Scientist: Which surface of the target does the binder cover? The binder is a nanobody, and both chains are numbered sequentially, without an antibody scheme.

The target, 5-formyltetrahydrofolate cyclo-ligase from Cytophagia: MNKKVLRSMFLEKRLTLTAEEHGRRNEQLLKHCQQFVNSRTSLKTAHIFVSMPEQNEPDTLKLIDWLIGEKQMSVLSSKTFYKERRLSHHKIINSTDFVLNPKGIPEPTNSALEDPKQIDIVFVPLISFDEQGNRIGYGAGLYDRFLKEVRSDCLKVGMAITPPLNTIDYTNEFDVSLDFCINHLGIYKF

The starting nanobody: EVQLVESGGGLVQTGDSLRLSCAASGSDETPDLSAWFRQAPGKQRELVARVLIDGSTKYADFAKVRFTISRDTAKQTVYLQMSSLRPEDTAVYYCAVILNGRAYWGQGTQVTVSS

Predicted starting complex, target first:
Amino acid sequence: MNKKVLRSMFLEKRLTLTAEEHGRRNEQLLKHCQQFVNSRTSLKTAHIFVSMPEQNEPDTLKLIDWLIGEKQMSVLSSKTFYKERRLSHHKIINSTDFVLNPKGIPEPTNSALEDPKQIDIVFVPLISFDEQGNRIGYGAGLYDRFLKEVRSDCLKVGMAITPPLNTIDYTNEFDVSLDFCINHLGIYKF
Amino acid sequence: EVQLVESGGGLVQTGDSLRLSCAASGSDETPDLSAWFRQAPGKQRELVARVLIDGSTKYADFAKVRFTISRDTAKQTVYLQMSSLRPEDTAVYYCAVILNGRAYWGQGTQVTVSS
């Protein structure tokens, strides 16, 4: 089964989640993310994507506000440069500190650039993952390029609201390794 | 900006056929998937049929025999051919596509089947 078809099947599963089930899974995801962050002693700066509820994505909005308000962390998010296939990083002050770009994706309002070397933890959006740490992302390699720019000790943590596959069976995919994935079922270490 | 426009709904009688159309604008790319959903009054939105990027299809049990999903990639249009319509098919029908990992929805078209 090729990667595009497998991605489509997981996007179908995500598209068909009811609002009730999406909400239930995101409550558990938030709890597990909070447990993960609370178990660590030196996280000062996080990078996280701003979720869109209508996409049935892993919901990051409450996590963003919790990281800033309760954990007193600096939080960065990204703007996308589609022609260059790269990200720029910008501080946000809460989960509403964004504007939609022409593709309808939330991006920070702040124009000041931030150095990715300051980031202690990156929450990486996933479509799916398997129990060996293989993942299906959104394509285009944006996060793979970004993750090469962070420090080697920066935690790379995937976020998903689907159960893992037993195995993702495809060839010729080279992704930057993740340290963990977190979903509504738990925390997976690789 | 990707926009979806549904058409072809309306008021029909039991036993009639309808063809719903969903035209996508703002992208020339083949969607990861294209789908039709419906929402009857007081019910949750449910999948009717979908077609994946490789052309494979899936149907809800109520649609397997009577409905056909198809796609014209040159026109960026997905269709739902509905036959032998029944009053229980009365609903707002929504088109959805996923392009580059993102879902886009139409505003819906009403189908009403009178007895």

Colleague: Mainly a helix near the target's N terminus, with charged K4, R7 and E12 beside hydrophobic L11 and L15. CDR3 also reaches target Q55 and K103. All structures and outcomes here are computed, not measured. Each step alters the reference, meaning the best design so far.

Scientist: The first substitution is L52->D in CDR2, where leucine rests against target S8. Is predicted binding increased, decreased or unchanged?

Colleague: Decreased, with no reliable placement of the binder. A charge near target E12 may be unwelcome, or leucine's shape may be missed.

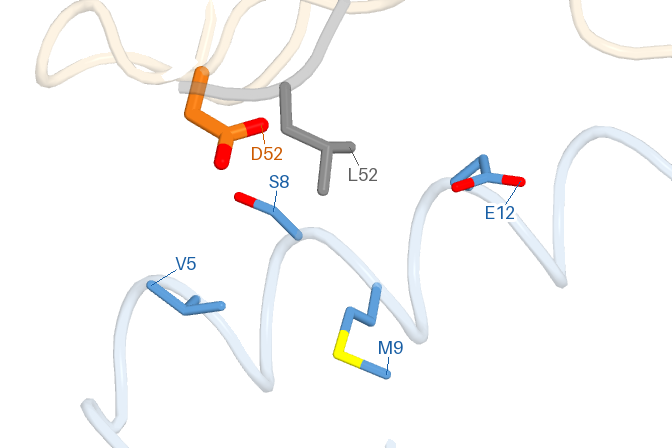
L52->D near target V5, S8, M9 and E12, with the old side chain gray, the new one orange and target residues blue. The close-ups each come from a single predicted structure, whose polar contacts are dashed; the description keeps to bonds found in a majority of the models.

Scientist: Imagine only I98->V in CDR3, where isoleucine touches target L11 and L15. How would affinity compare?

Colleague: Predicted affinity is higher, and this becomes the reference. Valine touches both leucines too, so the contacts don't explain the gain, though a smaller side chain may fit more easily.

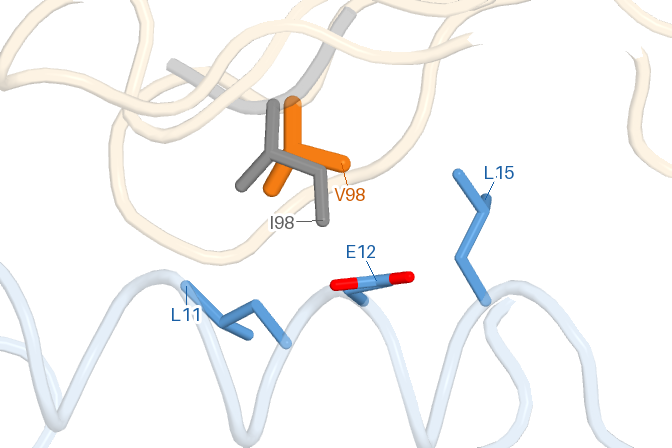
I98->V beside target L11, E12 and L15.

Scientist: CDR1's L33 lies against target L11 and E12. Is modelled binding worse or better with L33->F?

Colleague: Worse. Phenylalanine adds target L15, as does binder A103, but binder V98 loses L15 and G101 loses its backbone hydrogen bond to target R14. The ring may unsettle CDR3 here.

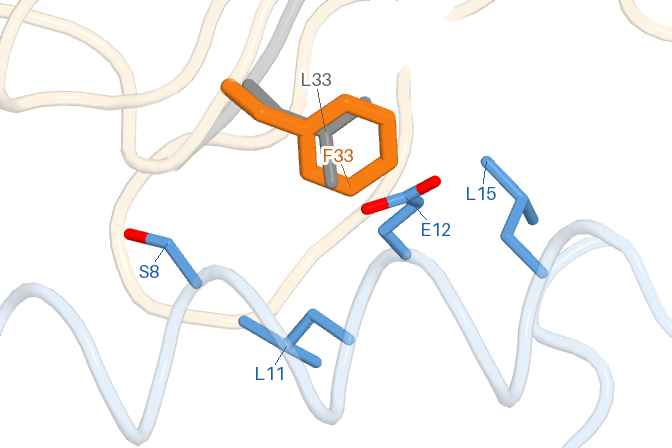
L33->F with target S8, L11, E12 and L15.

Scientist: How would you classify K58->E in CDR2, where lysine forms a salt bridge with target E12?

Colleague: Predicted binding is about unchanged, so the reference stays. Glutamate puts like charges close together, yet costs little. That bridge seems dispensable, perhaps because binder R50 also pairs with E12.

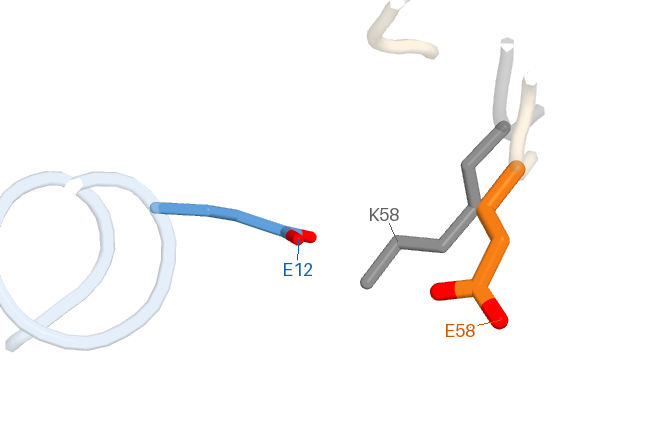
K58->E near target E12.

Scientist: Suppose we combine L52->M and D54->W in CDR2. The old residues touch target S8 and V5, respectively. What of affinity?

Colleague: It is predicted to be far lower, and the model finds no convincing complex. The longer or bulkier side chains may crowd the helix, but neither can be singled out.

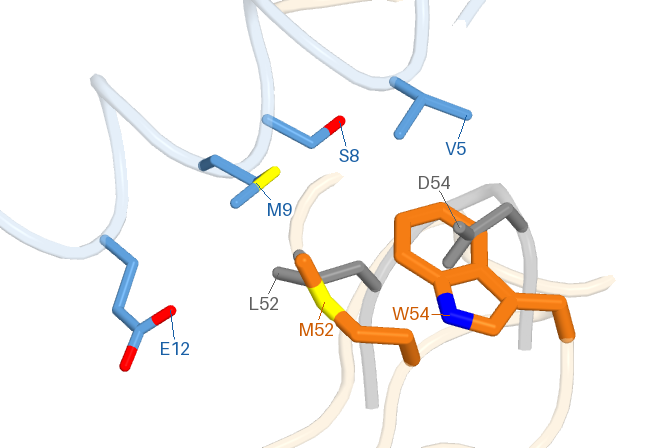
L52->M and D54->W with target V5, S8, M9 and E12.

Scientist: CDR2's I53 touches target K4, and the backbone of CDR3's A103 hydrogen-bonds to target Q55. Worse or better with I53->V and A103->S?

Colleague: Neither, by prediction, and the reference stands. Valine touches K4 and V5, serine adds a hydrogen bond to Q55, and binder A96 reaches target L15. Binder G101 loses its bond to target R14, so gains and losses may cancel.

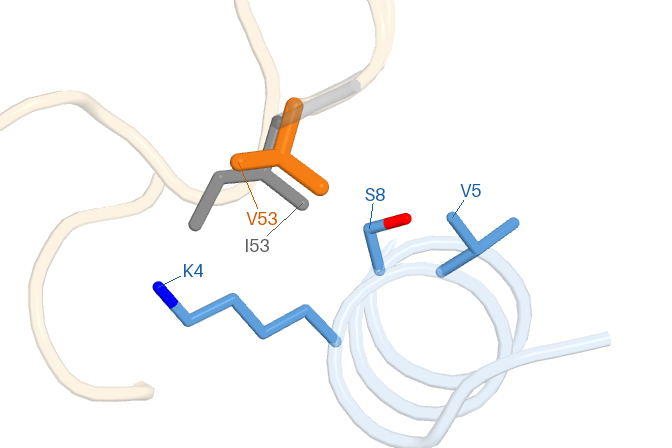
I53->V beside target K4, V5 and S8.

Scientist: Classify R50->Y with I53->N, both in CDR2. Arginine lies against target E12 and salt-bridges to it, while isoleucine touches target K4.

Colleague: Predicted binding is greatly decreased, without a dependable binding arrangement. Tyrosine cannot supply the positive charge, a plausible cause, but asparagine may contribute.

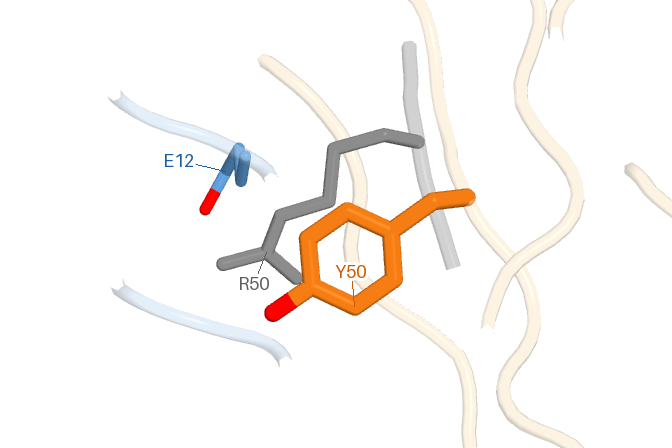
R50->Y near target E12.

Scientist: Picture L52->Y and D54->Y, at the positions touching target S8 and V5. How would affinity compare?

Colleague: Lower than the reference, as computed. Y52 touches S8, M9 and E12 and hydrogen-bonds to E12, while Y54 keeps V5. Binder Q44 and A96 reach target T18 and L15, but binder I53 leaves K4. The added contacts don't explain a decline; the rings may displace CDR2.

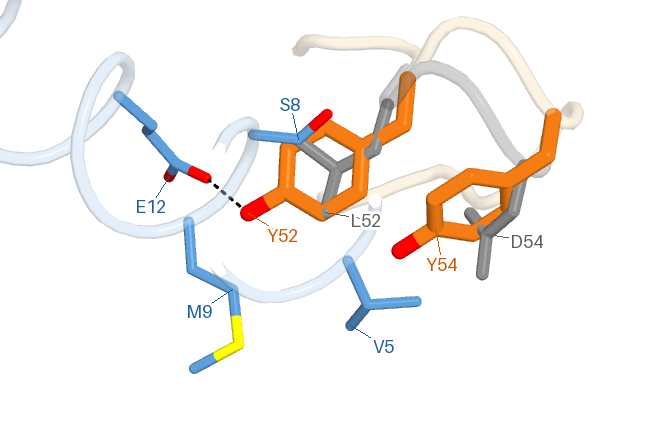
L52->Y and D54->Y with target V5, S8, M9 and E12.

Scientist: CDR1's D32 salt-bridges to target R7, touches L11 and hydrogen-bonds to S8 through its backbone. Worse or better with D32->P?

Colleague: Far worse in the prediction. Proline touches only target K4. Binder L33 and V98 lose L11 and L15, respectively, and G101 loses R14, despite some new contacts elsewhere. Proline restricts the backbone and lacks an amide hydrogen, so it probably distorts the loop.

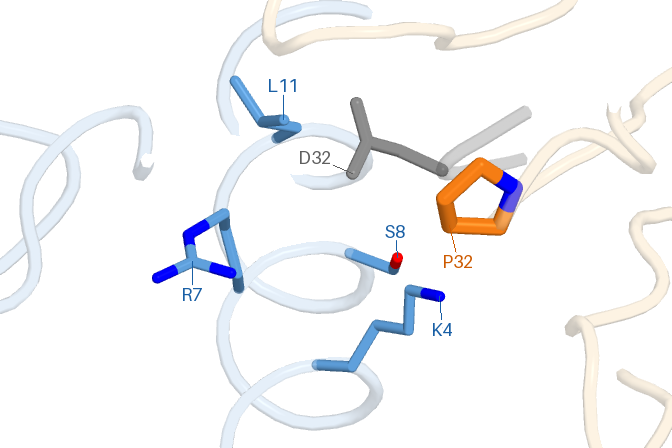
D32->P with target K4, R7, S8 and L11.

Scientist: What class does L52->V fall into, replacing the leucine against target S8?

Colleague: Greatly decreased predicted binding, with no trustworthy placement. Valine is also hydrophobic, but shorter and branched nearer the backbone. Together with the other variants, this suggests that leucine's particular shape matters.

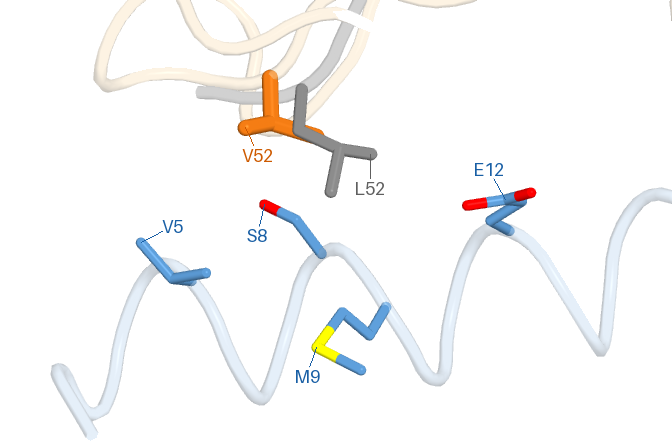
L52->V near target V5, S8, M9 and E12.

Scientist: Imagine just V98->L, where valine touches target L11 and L15. Where would affinity stand?

Colleague: Far below the reference, as modelled. Leucine keeps both contacts and binder E1 gains a backbone hydrogen bond with target P102, but binder L33 loses L11. In these surroundings, leucine may crowd its neighbour.

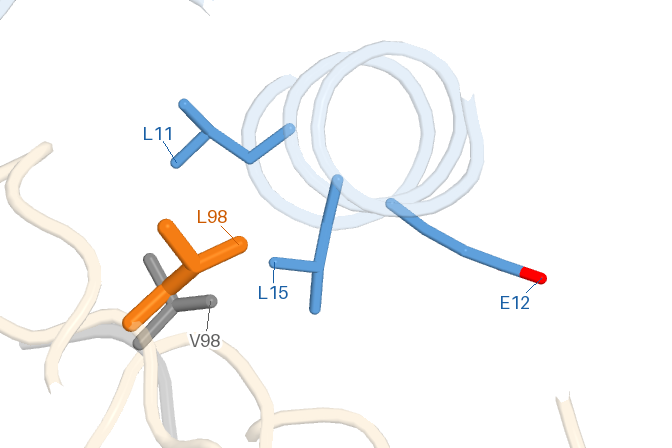
V98->L beside target L11, E12 and L15.

Scientist: CDR3's G101 hydrogen-bonds through its backbone to target R14. Worse or better with G101->L?

Colleague: Predicted to be worse. Leucine touches target Y138 but loses the R14 bond. A purely hydrophobic side chain may suit this arginine-flanked spot poorly.

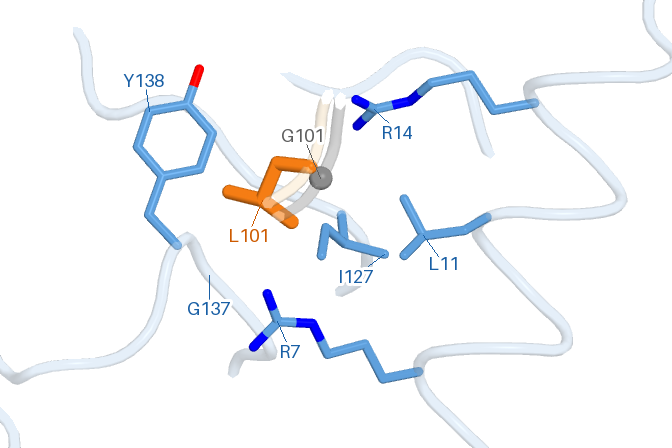
G101->L with target R7, L11, R14, I127, G137 and Y138.

Scientist: Classify R50->K with R102->H. R50 bridges to target E12, and CDR3's R102 lies against target Q55 and G104.

Colleague: Greatly decreased, by prediction, and the complex is not reliably modelled. Lysine keeps the charge but lacks arginine's flat hydrogen-bonding group, and histidine is shorter and mostly neutral. Either could be responsible.

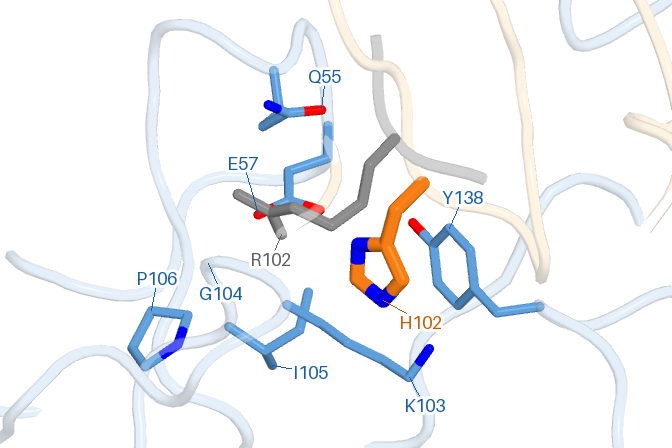
R102->H with target Q55, E57, K103, G104, I105, P106 and Y138.

Scientist: Consider L33->W with G101->D. Leucine touches target L11 and E12, and glycine's backbone bonds to R14. How would affinity compare?

Colleague: Predicted affinity is higher, and both substitutions enter the reference. W33 touches target S8, E12 and L15 and hydrogen-bonds to E12. D101 salt-bridges to R7, touches I127 and Y138, and hydrogen-bonds to the G139 backbone. Binder Q44 gains target T18 and A19, and A103 gains L15, while binder D32 gives up R7 and L11, and F37 gives up L15.

Both new residues offer polar bonds that phenylalanine and leucine could not. That may explain the gain, but neither is tested alone.

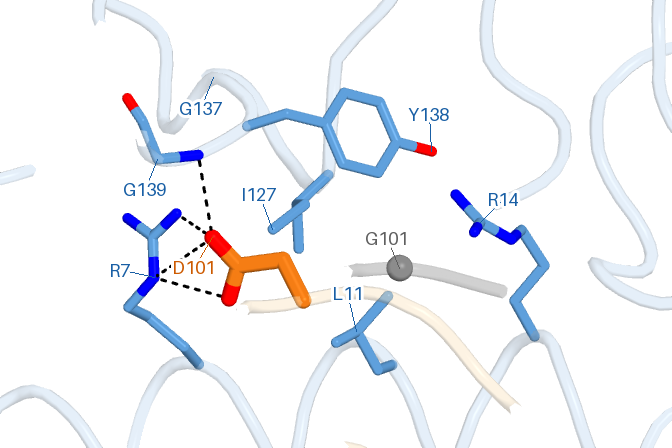
G101->D with target R7, L11, R14, I127, G137, Y138 and G139.

Scientist: In CDR1, D28 has no lasting target contact, and D32 now salt-bridges to target K4. Worse or better with D28->T and D32->G?

Colleague: Better in the prediction, so both are carried forward. T28 still has no lasting contact, G32 hydrogen-bonds to target S8 through its backbone, and binder I53 touches K4. Glycine may let the loop settle where proline could not, though T28 may share the credit.

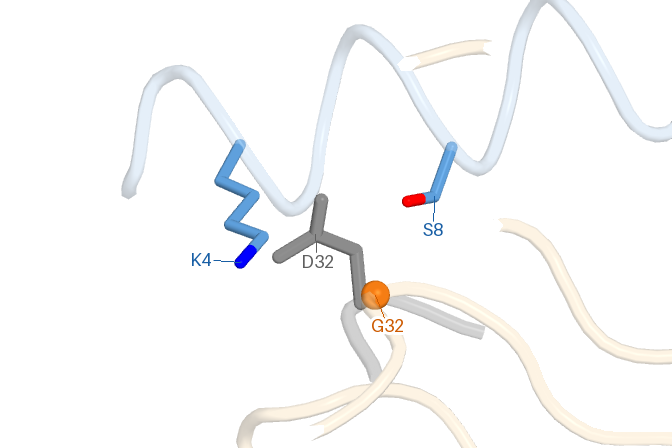
D32->G near target K4 and S8.

Scientist: Classify K58->D with V98->I. Lysine bridges to target E12, and valine now only grazes L11 and L15.

Colleague: Predicted binding is greatly decreased. D58 makes no lasting contact, while I98 touches L11, E12 and L15. Binder E29 gains a bridge to target K4, but G32 loses its S8 bond and Q44 loses T18 and A19. Since glutamate at 58 was tolerated and valine beat isoleucine earlier, I98 is suspect, though not isolated here.

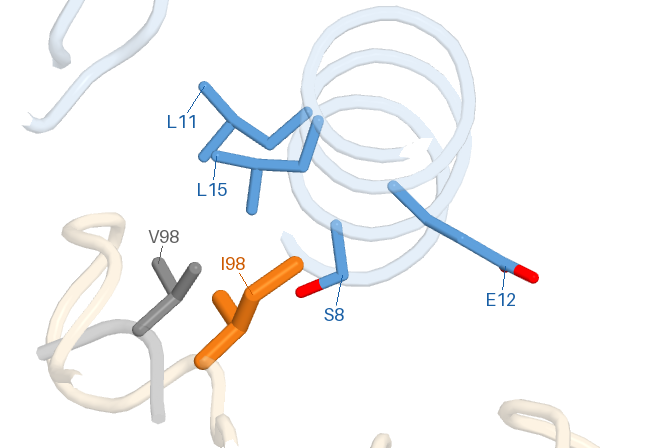
V98->I with target S8, L11, E12 and L15.

Scientist: Imagine R50->K with R102->L. R50 bridges to target E12, and R102 hydrogen-bonds to the target K103 backbone. What happens to affinity?

Colleague: It is predicted to be far lower, with no credible placement. Leucine's side chain cannot hydrogen-bond. Every replacement of R50 has gone this way, which points to its importance, but each has had a companion substitution.

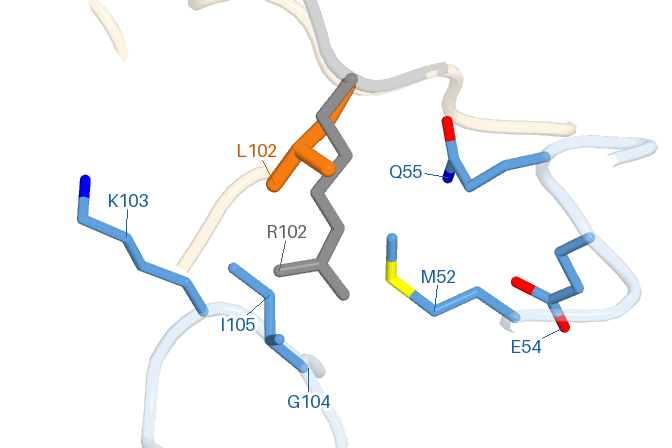
R102->L with target M52, E54, Q55, K103, G104 and I105.

Scientist: I53 touches target K4, and V98 lightly brushes L11 and L15. Worse or better with I53->E and V98->L?

Colleague: Neither; predicted binding is about the same, and the reference stays. E53 salt-bridges to K4, L98 touches S8, L11 and L15, and binder D101 gains L11. The bridge may offset a cost of leucine, or the remodelled surroundings may accommodate it.

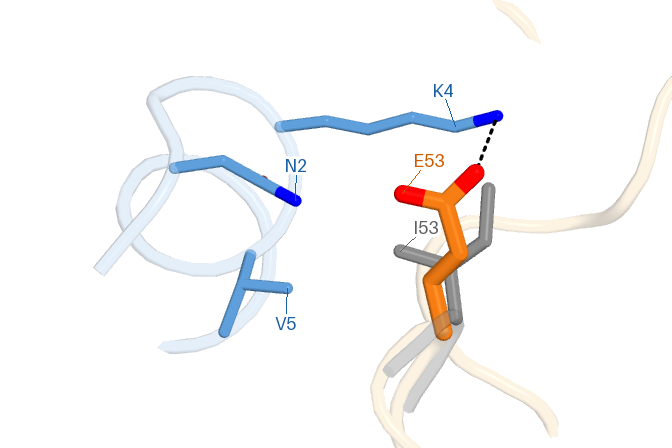
I53->E near target N2, K4 and V5.

Scientist: Which design is best overall?

Colleague: The one carrying D28->T, D32->G, L33->W, I98->V and G101->D. It is predicted to bind far better than the start, with a confidently modelled interface.

Its sequence: EVQLVESGGGLVQTGDSLRLSCAASGSTETPGWSAWFRQAPGKQRELVARVLIDGSTKYADFAKVRFTISRDTAKQTVYLQMSSLRPEDTAVYYCAVVLNDRAYWGQGTQVTVSS

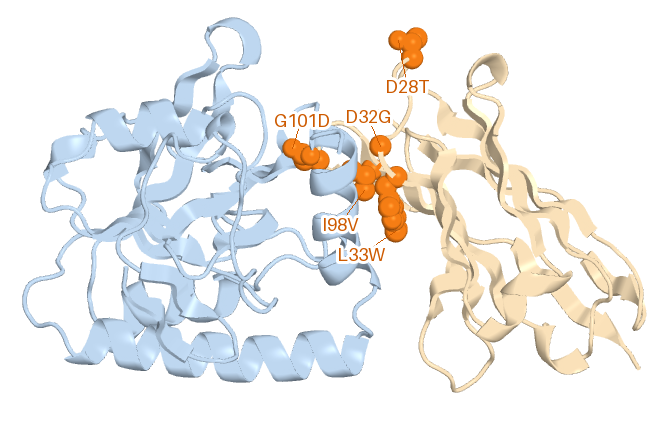
The whole final complex, with the target pale blue, the binder pale orange and side chains that differ from the start as orange spheres.

Scientist: What does this target want from a binder?

Colleague: The predictions favor arginine at binder position 50 against target E12, leucine at 52 beside S8 and M9, and compact valine at 98 near L11 and L15. They favor W33, which covers L15 and hydrogen-bonds to E12, together with acidic D101 facing R7. Flexible G32, introduced with T28, bonds to S8, and R102 holds the K103 backbone, though the evidence for both arginines comes from paired substitutions. Positions 53, 58 and 103 tolerate some change.

They disfavor proline at 32, the tested replacements at 52, phenylalanine alone at 33, leucine alone at 101 and, usually, more bulk at 98. On this surface, added contacts do not reliably improve predicted binding, particularly when neighbouring residues lose theirs.